A minibinder against the recombination protein RecR

The target was the recombination protein RecR, with this sequence: MAGYVATVEKLIAELGRLPGVGAKTAERLAHHILKVPAEEALALAEAIRQAKQRVGYCPICHNLVESDHELCAICRDPRRDHGIICVVEQCRDLMALESAGTYQGVYHVLHGRLAPLQGISAEHLTLESLERRMRSGTVREVILATNPNLEGDGTALWISQHLGGLGVPITKLARGLASGSTLEFANKEMLVDALNGRQAFHP

The starting binder was: MSEKRRAMMEQAEFLLNAIEYYLRERGFSDREVRRIMGYFRRLVREAEGGSDEEMMEVLEYMKSFAEQVMGMPAR

Backbone model:
């Protein structure tokens, strides 16, 4: 990074903090940003600023919304079956399941998974909120759609162990997805099959 | 107990639960599960009295075992 003026060095450094962006990629992106017309480059900066200022999380399911305290499009849709909650780790997993086009219930976004060595415990996830939803008396089923890897399965086990006594049936997506993968990258047919083949989860 | 040690013990419990779940999912008998889980619980107990490095070695071994069982075909 030596040899760039300070503002370019800063731009490269910030881009390099993004997941999947290494030093060489960050440098290429910075040069592209510098080369394009200012209004094109600044449109990106404005999009970032607007997202950080305006985007919040649904107070019920923690999905992305344009403003805090506003229900997301799914939670406010009366055509959805609000008696079935599909629990996912991240908003992007919710988007993958939605793009498959067959799920008619609502969601709950945990915003992570259990990872004790990384300092991520149940209190860092939206698990207390999920418990309150399950105690409401309006939920007939909870589908665990955590990623099909060790951390996702361990998170599903935690939910079953700690929330399984609330009288709400818990099911888990069928194991047709590649172990160690994420829902975000599973193809549409695999997600449909996993949802349709979901099974009672009593570990 | 230090914060780091607490996290390691929490990870040990996380892994014990996952291992037992995977063994049953793969069709191991109750007797087989009890024997294997007994071994891992002893391994954790022994590492509890040892260094952080010894505990981390046990945790890495348990993680590897869990992932191996997760990848096995059903019995």
């Amino acid at each position: 990074m030596a040899g760039y003026v300070a503002t370019v060095e800063k731009l490269i450094a910030e881009l390099g903090r993004l997941p999947g962006v290494g030093a060489k990629t960050a440098e290429r992106l910075a040069h592209h940003i510098l080369k394009v017309p200012a209004e094109e480059a600044l449109a990106l900066a404005e999009a970032i600023r607007q997202a950080k200022q305006r985007v919040g999380y649904c107070p019920i399911c923690h999905n992305l919304v344009e403003s805090d305290h506003e229900l997301c499009a799914i939670c406010r849709d009366p055509r959805r079956d609000h008696g079935i909650i599909c629990v996912v780790e991240q908003c992007r997993d919710l988007m993958a399941l939605e793009s498959a086009g067959t799920y008619q219930g609502v969601y709950h976004v945990l915003h992570g998974r259990l990872a004790p060595l990384q300092g991520i415990s149940a209190e860092h996830l939206t698990l207390e909120s999920l418990e309150r939803r399950m105690r409401s008396g309006t939920v007939r089923e909870v589908i665990l759609a955590t990623n099909p890897n060790l951390e996702g399965d361990g998170t599903a086990l935690w939910i079953s162990q700690h929330l399984g006594g609330l009288g709400v049936p818990i099911t888990k997506l069928a194991r047709g997805l590649a172990s160690g993968s994420t829902l975000e990258f599973a193809n549409k047919e695999m997600l449909v099959d996993a949802l349709n083949g979901r099974q009672a989860f009593h570990p | 107990m230090s914060e780091k040690r607490r996290a390691m013990m929490e990870q040990a419990e996380f892994l014990l639960n996952a291992i037992e779940y995977y063994l049953r999912e793969r069709g191991f008998s109750d007797r087989e599960v009890r024997r294997i889980m007994g071994y891992f619980r002893r391994l954790v107990r022994e590492a509890e009295g040892g260094s952080d490095e010894e505990m981390m070695e046990v945790l890495e071994y348990m993680k590897s075992f869990a992932e191996q069982v997760m990848g096995m075909p059903a019995r």

All structures and outcomes here were computed rather than measured, so a prediction, not an assay, settled each comparison.

According to the prediction, Q11E/N17H/K63G/E67I made the binder far worse at holding the target. In the starting binder, Gln11 on helix 1 had rested against target Pro116 and Leu117, and Lys63 on helix 3 against target Leu150, while Asn17 and Glu67 made only glancing contact. The mutant could not be placed reliably. Glycine at 63 may have removed packing and loosened the helix, but no single mutation could be blamed. The starting binder remained the parent sequence.

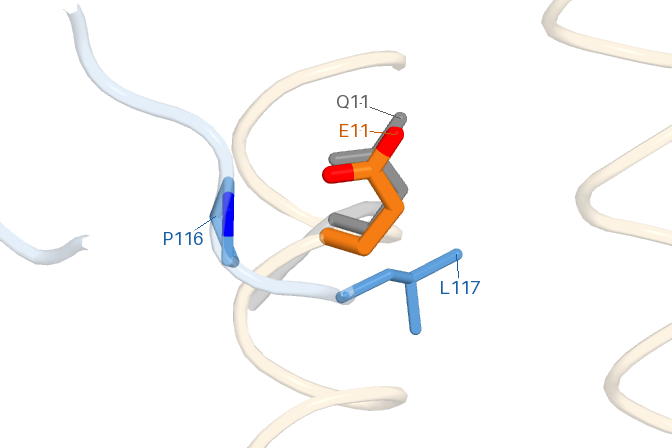
Q11E near target Pro116 and Leu117, with the old side chain in gray, the new one in orange and target residues in blue. Only one of the repeated predictions is pictured each time, with dashes for its possible hydrogen bonds; a bond that most other predictions lack is treated as absent in the text.

In the F14N/M70Y mutant, predicted recognition of the target was far poorer than in the parent sequence. Binder Phe14 had nestled among target Leu114, Pro116, Glu151 and Gly154, and binder Met70 had lain against target Asn149 and Ser179. No dependable binding mode emerged. A small, polar asparagine was probably a poor substitute for the phenyl ring, although the bulky tyrosine may also have interfered.

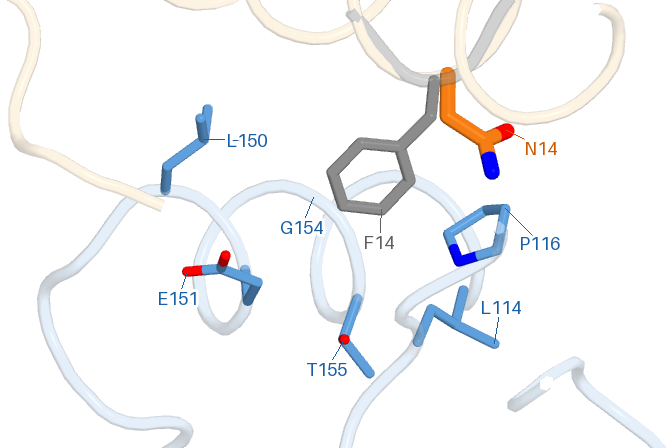
F14N overlaid on the parent complex, with target Leu114, Pro116, Glu151 and Gly154.

Under M70R, the predicted affinity moved upward. Binder Arg70 kept methionine's packing against target Asn149 and added a salt bridge to Asp153, with hydrogen bonds to Ser179 and the Pro148 backbone. Its own backbone hydrogen-bonded to target Arg175. Elsewhere, binder Asn17 gained a hydrogen bond to target Gln161, and binder Phe14 slipped off target Pro116. Arginine's charged tip seemed to suit polar groups that methionine had left unused. This mutant became the parent sequence.

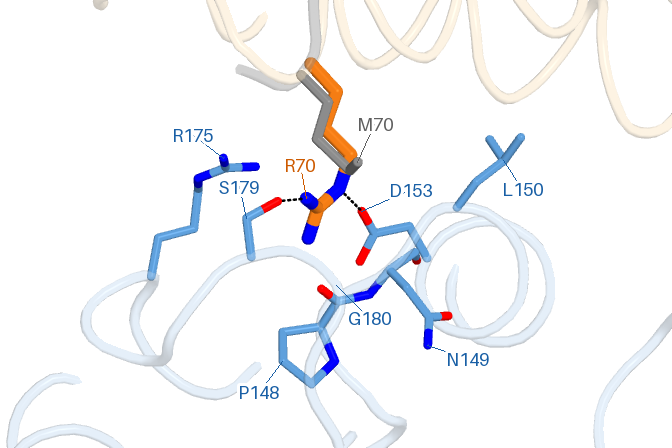
M70R among target Pro148, Asn149, Asp153, Arg175 and Ser179.

Bearing R26K, the binder was predicted to bind with about the same strength. Binder Arg26 had sat near target Arg175, another positive charge, whereas the lysine made no lasting contact. Any repulsion relieved was apparently too small to matter, and the mutation was not kept.

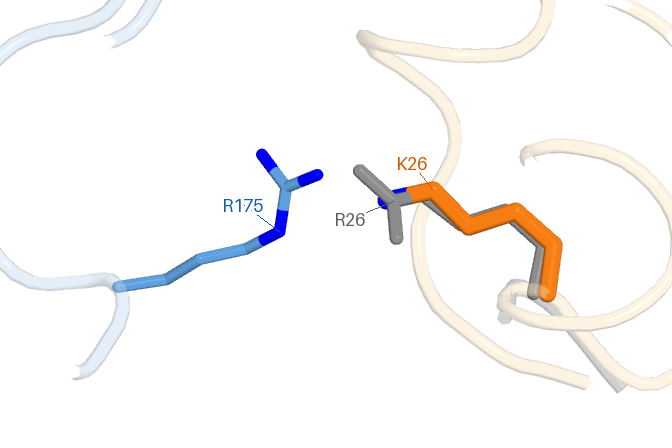
R26K near target Arg175.

By the prediction, E10A/K63R made the binder better at holding the target. Binder Ala10 touched target Pro116, as the glutamate had. Binder Arg63 preserved the packing against target Leu150 and added a salt bridge to Glu151. Binder Phe14 also regained target Pro116, while binder Asn17 lost its hydrogen bond. Either the new charge pair or the removal of a charge beside the nonpolar proline could have helped. Both mutations entered the parent sequence.

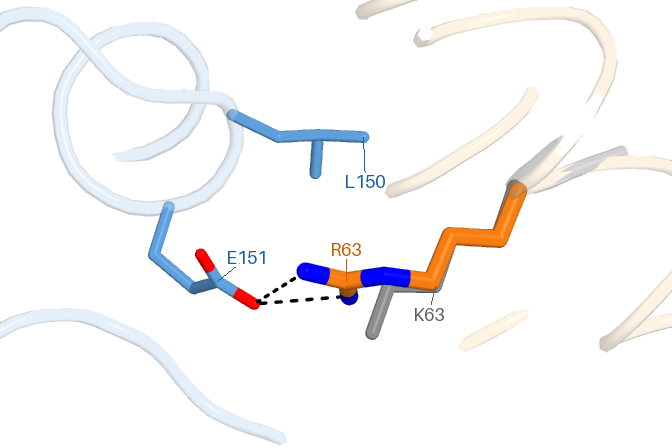
K63R with target Leu150 and Glu151.

In the L15H mutant, computed recognition was poorer than in the parent sequence. Leucine and histidine at binder position 15 both only grazed target Leu150. Binder Gln11 gained a hydrogen bond to the target's Leu117 backbone, and binder Arg70 pressed against the similarly charged target Arg175. These mixed changes did not clearly explain the loss, and Leu15 stayed.

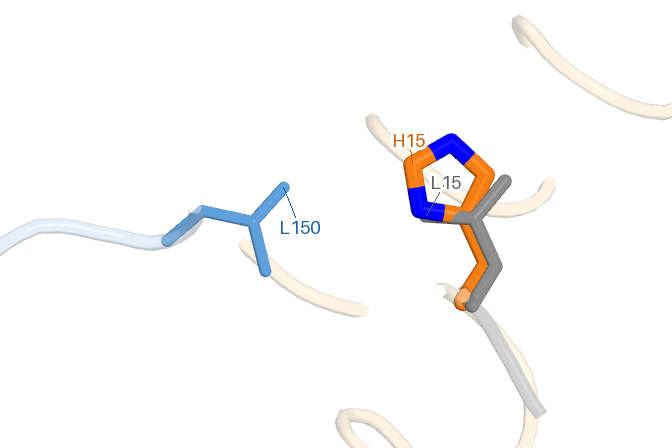
L15H beside target Leu150.

Under N17A, the modelled affinity hardly moved. Binder Asn17 had only brushed target Leu157 and Gln161, and alanine did likewise. The amide therefore seemed to contribute little at this edge of the interface, and the parent sequence was unchanged.

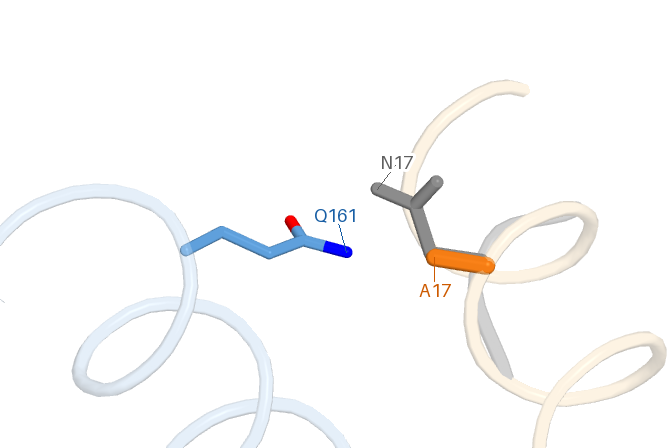
N17A near target Gln161.

Bearing A10L/Q11K/F14M/N17D, the binder was expected to bind far less strongly. Binder Ala10, Gln11 and Phe14 had together covered target Leu114, Pro116 and Leu117. The mutant settled in a different position, where none of the mutated residues held steady contact. Reshaping so much of helix 1 probably spoiled its fit to this nonpolar patch, and the set was discarded.

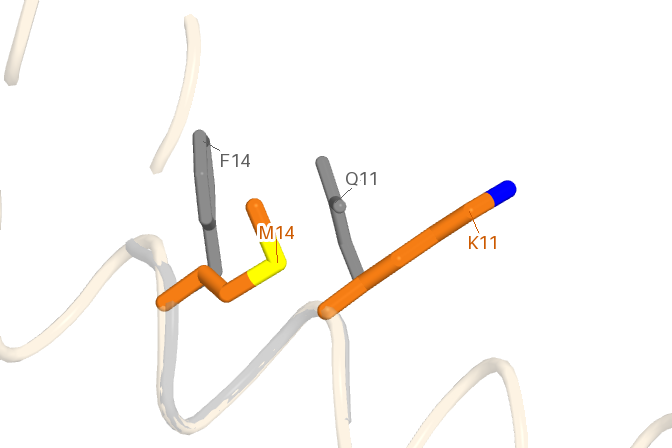
F14M and Q11K, with the parent binder superimposed on the mutant.

According to the prediction, F14Y/Y22R/R26E/L59I left the binder far worse at holding the target. In the parent sequence, Phe14 had packed beside target Leu114 and Gly154, and Tyr22 had leaned on target Asp153 and hydrogen-bonded to it. Binder Arg26 had lain near target Arg175, and binder Leu59 had scarcely reached target Leu117. The mutant gave no trustworthy complex. Altering the well-seated aromatic residues was a plausible cause, though neither mutation was tested alone.

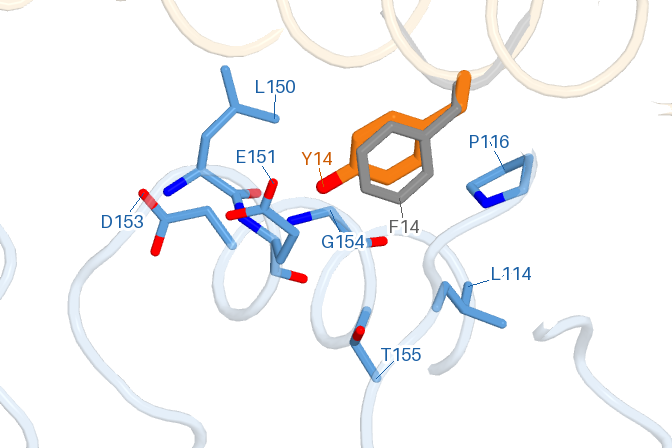
F14Y overlaid on the parent complex, with target Leu114, Pro116, Glu151 and Gly154.

In the G71N mutant, predicted recognition was about equal to that of the parent sequence. Binder Gly71 had made no persistent contact, and asparagine added a hydrogen bond to target Ser179. Such a bond may gain little when it merely replaces bonds to water. The mutation was not carried forward.

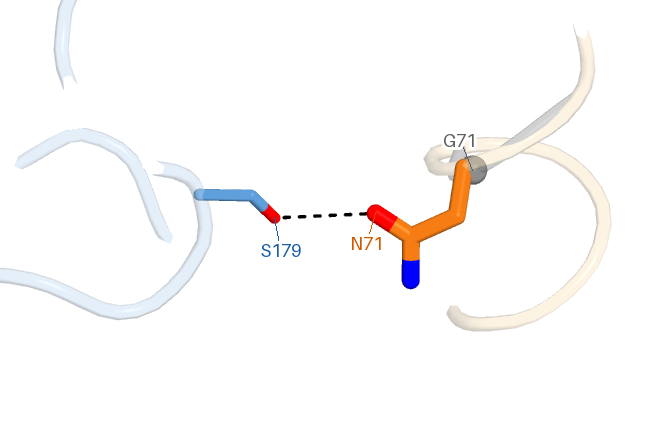
G71N with target Ser179.

Under A7G/N17E/R63F/E67F, the computed affinity fell steeply. Binder Ala7 and Asn17 had been marginal contacts, but Arg63 and Glu67 had both lain against target Leu150, with Arg63 also paired to target Glu151. No reliable placement was found for the mutant. The rigid rings may have crowded Leu150, and glycine may have weakened helix 1, but these effects could not be separated from the changes in charge. The parent sequence stood.

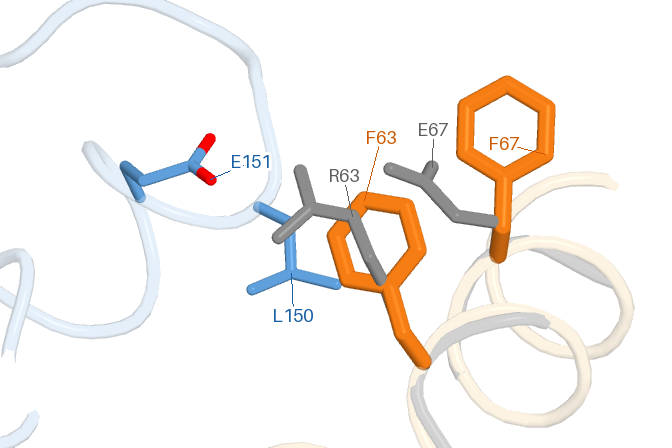
R63F and E67F overlaid on the parent complex, with target Leu150 and Glu151.

Bearing Y21S, the binder was predicted to bind far less strongly. Binder Tyr21 had spread across target Leu157, Phe201 and Pro203. Serine made no stable contact, and the binder adopted a different orientation. Because this mutation came alone, the loss could be traced to position 21, where a large side chain was probably needed to cover nonpolar surface. Tyr21 was retained.

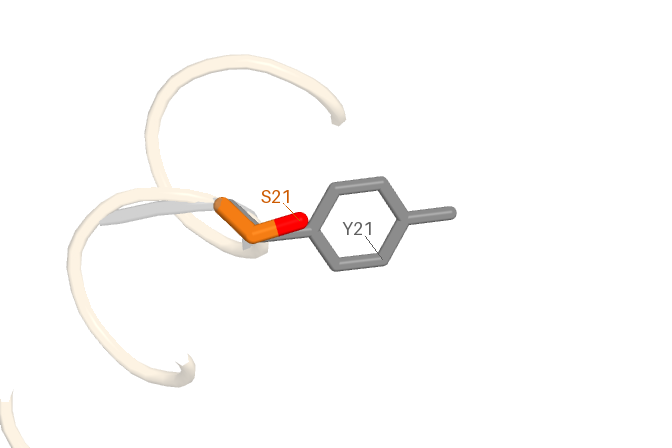
Y21S, with the parent binder superimposed on the mutant.

In the prediction, F14Y/Y21R/E25G/R63K made the binder worse at holding the target. The binder lay differently, and none of the new residues engaged the target consistently. Gone were the packing of binder Phe14 and Tyr21 and the salt bridges from binder Glu25 to target Arg175 and from binder Arg63 to target Glu151. The Y21S result made the loss of Tyr21 a reasonable suspect, without clearing the other mutations. None was kept.

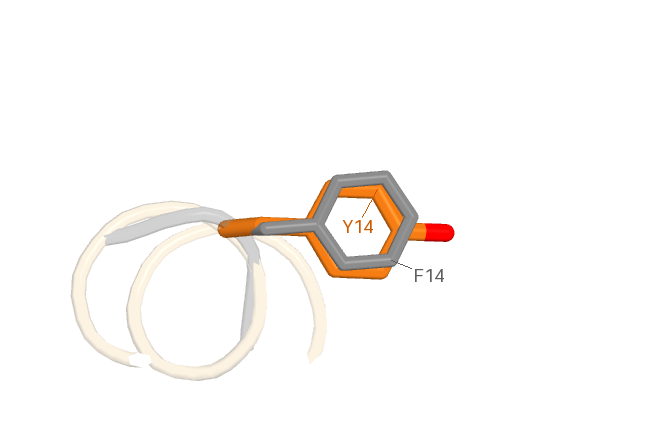
F14Y, with the parent binder superimposed on the mutant.

In the N17A/G71N mutant, modelled recognition roughly matched that of the parent sequence. Binder Ala17 again skimmed target Leu157 and Gln161, and binder Asn71 again hydrogen-bonded to target Ser179. Mutations that had been neutral separately stayed neutral together, and the pair was set aside.

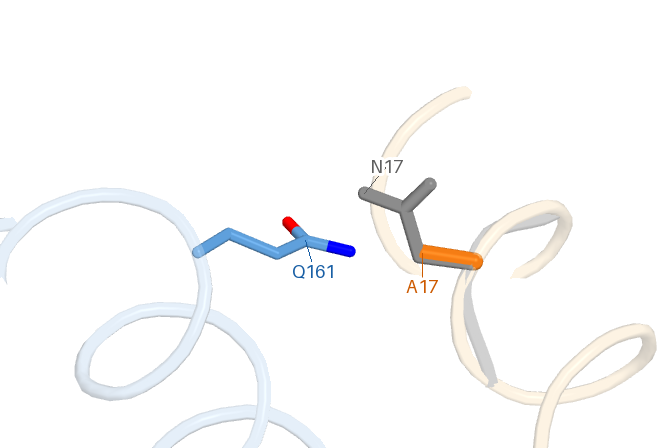
N17A in the double mutant, near target Gln161.

Under F14L/L15I/N17L/R63E, the predicted affinity stayed about level. Binder Leu14 held on to target Leu114 and Pro116, exchanging Glu151 and Gly154 for Trp158. Binder Ile15 made no steady contact, but Leu17 settled against target Leu157 and Gln161, and binder Ala7 against target Pro116 and Leu117. Binder Glu63 still touched target Leu150, although the salt bridge to Glu151 disappeared, as did that between binder Arg70 and target Asp153. Added nonpolar packing may have offset those losses. In this setting, neither salt bridge nor an aromatic ring at 14 was indispensable. The parent sequence was retained.

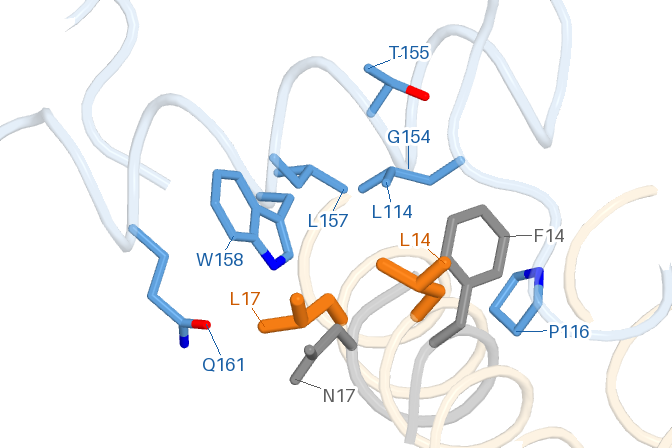
F14L and N17L with target Leu114, Pro116, Leu157, Trp158 and Gln161.

Bearing A7R/Q11E/A18L/F65Y, the binder was predicted to bind more strongly. Both alanines had barely reached the target. Now binder Arg7 stretched along target Leu117, Gln118 and Gly119, and binder Leu18 fitted against target Leu150, Asp153 and Gly154. Binder Glu11 kept target Leu117 but let go of Pro116, while position 65 stayed out of contact. Elsewhere, binder Ala66 met target Leu150, and the backbone of binder Ala74 hydrogen-bonded to target Asn196. Binder Tyr21 left target Phe201 and Pro203, and binder Arg70 replaced Arg26 as the positive charge near target Arg175.

The larger side chains at 7 and 18 plausibly filled unused space, although neither was tested alone. Q11E had also appeared in the first mutant, a reminder that a group's outcome says little about each member. All four mutations were kept.

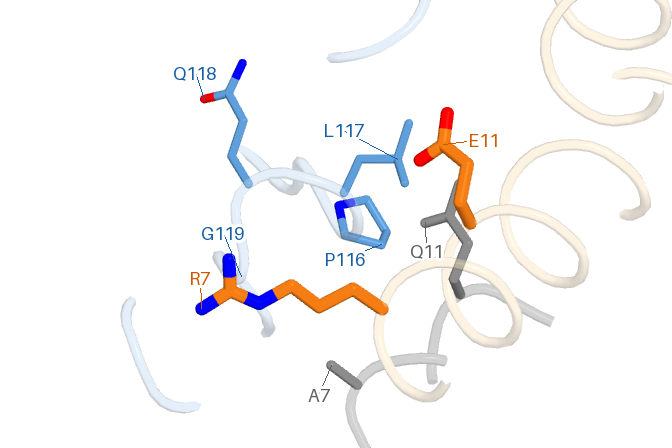
A7R and Q11E with target Pro116, Leu117, Gln118 and Gly119.

The best design overall was thus A7R/E10A/Q11E/A18L/K63R/F65Y/M70R, which had a confidently modelled interface and was predicted to bind far better than the starting binder. Its sequence was: MSEKRRRMMAEAEFLLNLIEYYLRERGFSDREVRRIMGYFRRLVREAEGGSDEEMMEVLEYMRSYAEQVRGMPAR

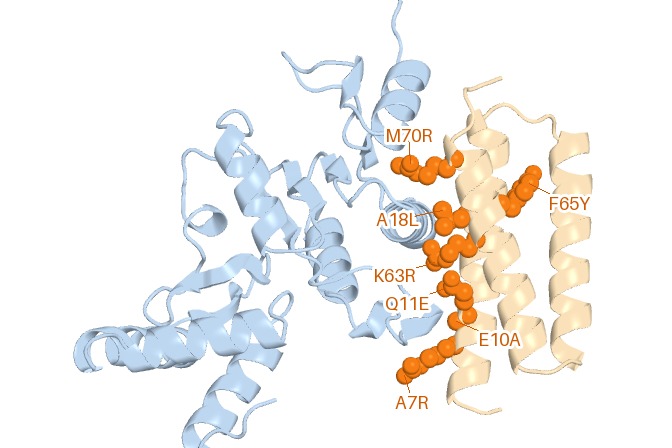
The whole final complex, with the target in pale blue, the binder in pale orange and side chains that differ from the start as orange spheres.

The predictions favored a binder whose helix 1 covered the target's nonpolar surface with sizeable side chains. That meant a hydrophobic residue at binder position 14 against target Leu114 and Pro116, either phenylalanine or, in one combination, leucine. It also meant tyrosine at 21 against target Leu157. The best design added leucine at 18 beside target Leu150 and Gly154 and a long side chain at 7 along target Leu117. It used alanine at 10 against target Pro116, Glu11 and Met56 against target Leu117, and Tyr22 to hydrogen-bond with target Asp153.

On helix 3, the predictions favored arginines that reached the target's acidic residues. The clearest case was binder Arg70 with target Asp153, since that mutation helped on its own. Binder Arg63, lying over target Leu150 and paired with Glu151, had less direct support. Mutations at binder positions 17, 26 and 71 made little difference when tried alone. The choices to avoid were serine at 21 and histidine at 15 and, more tentatively because they came only in groups, polar replacements at 14 and new glycines within the contacting helices.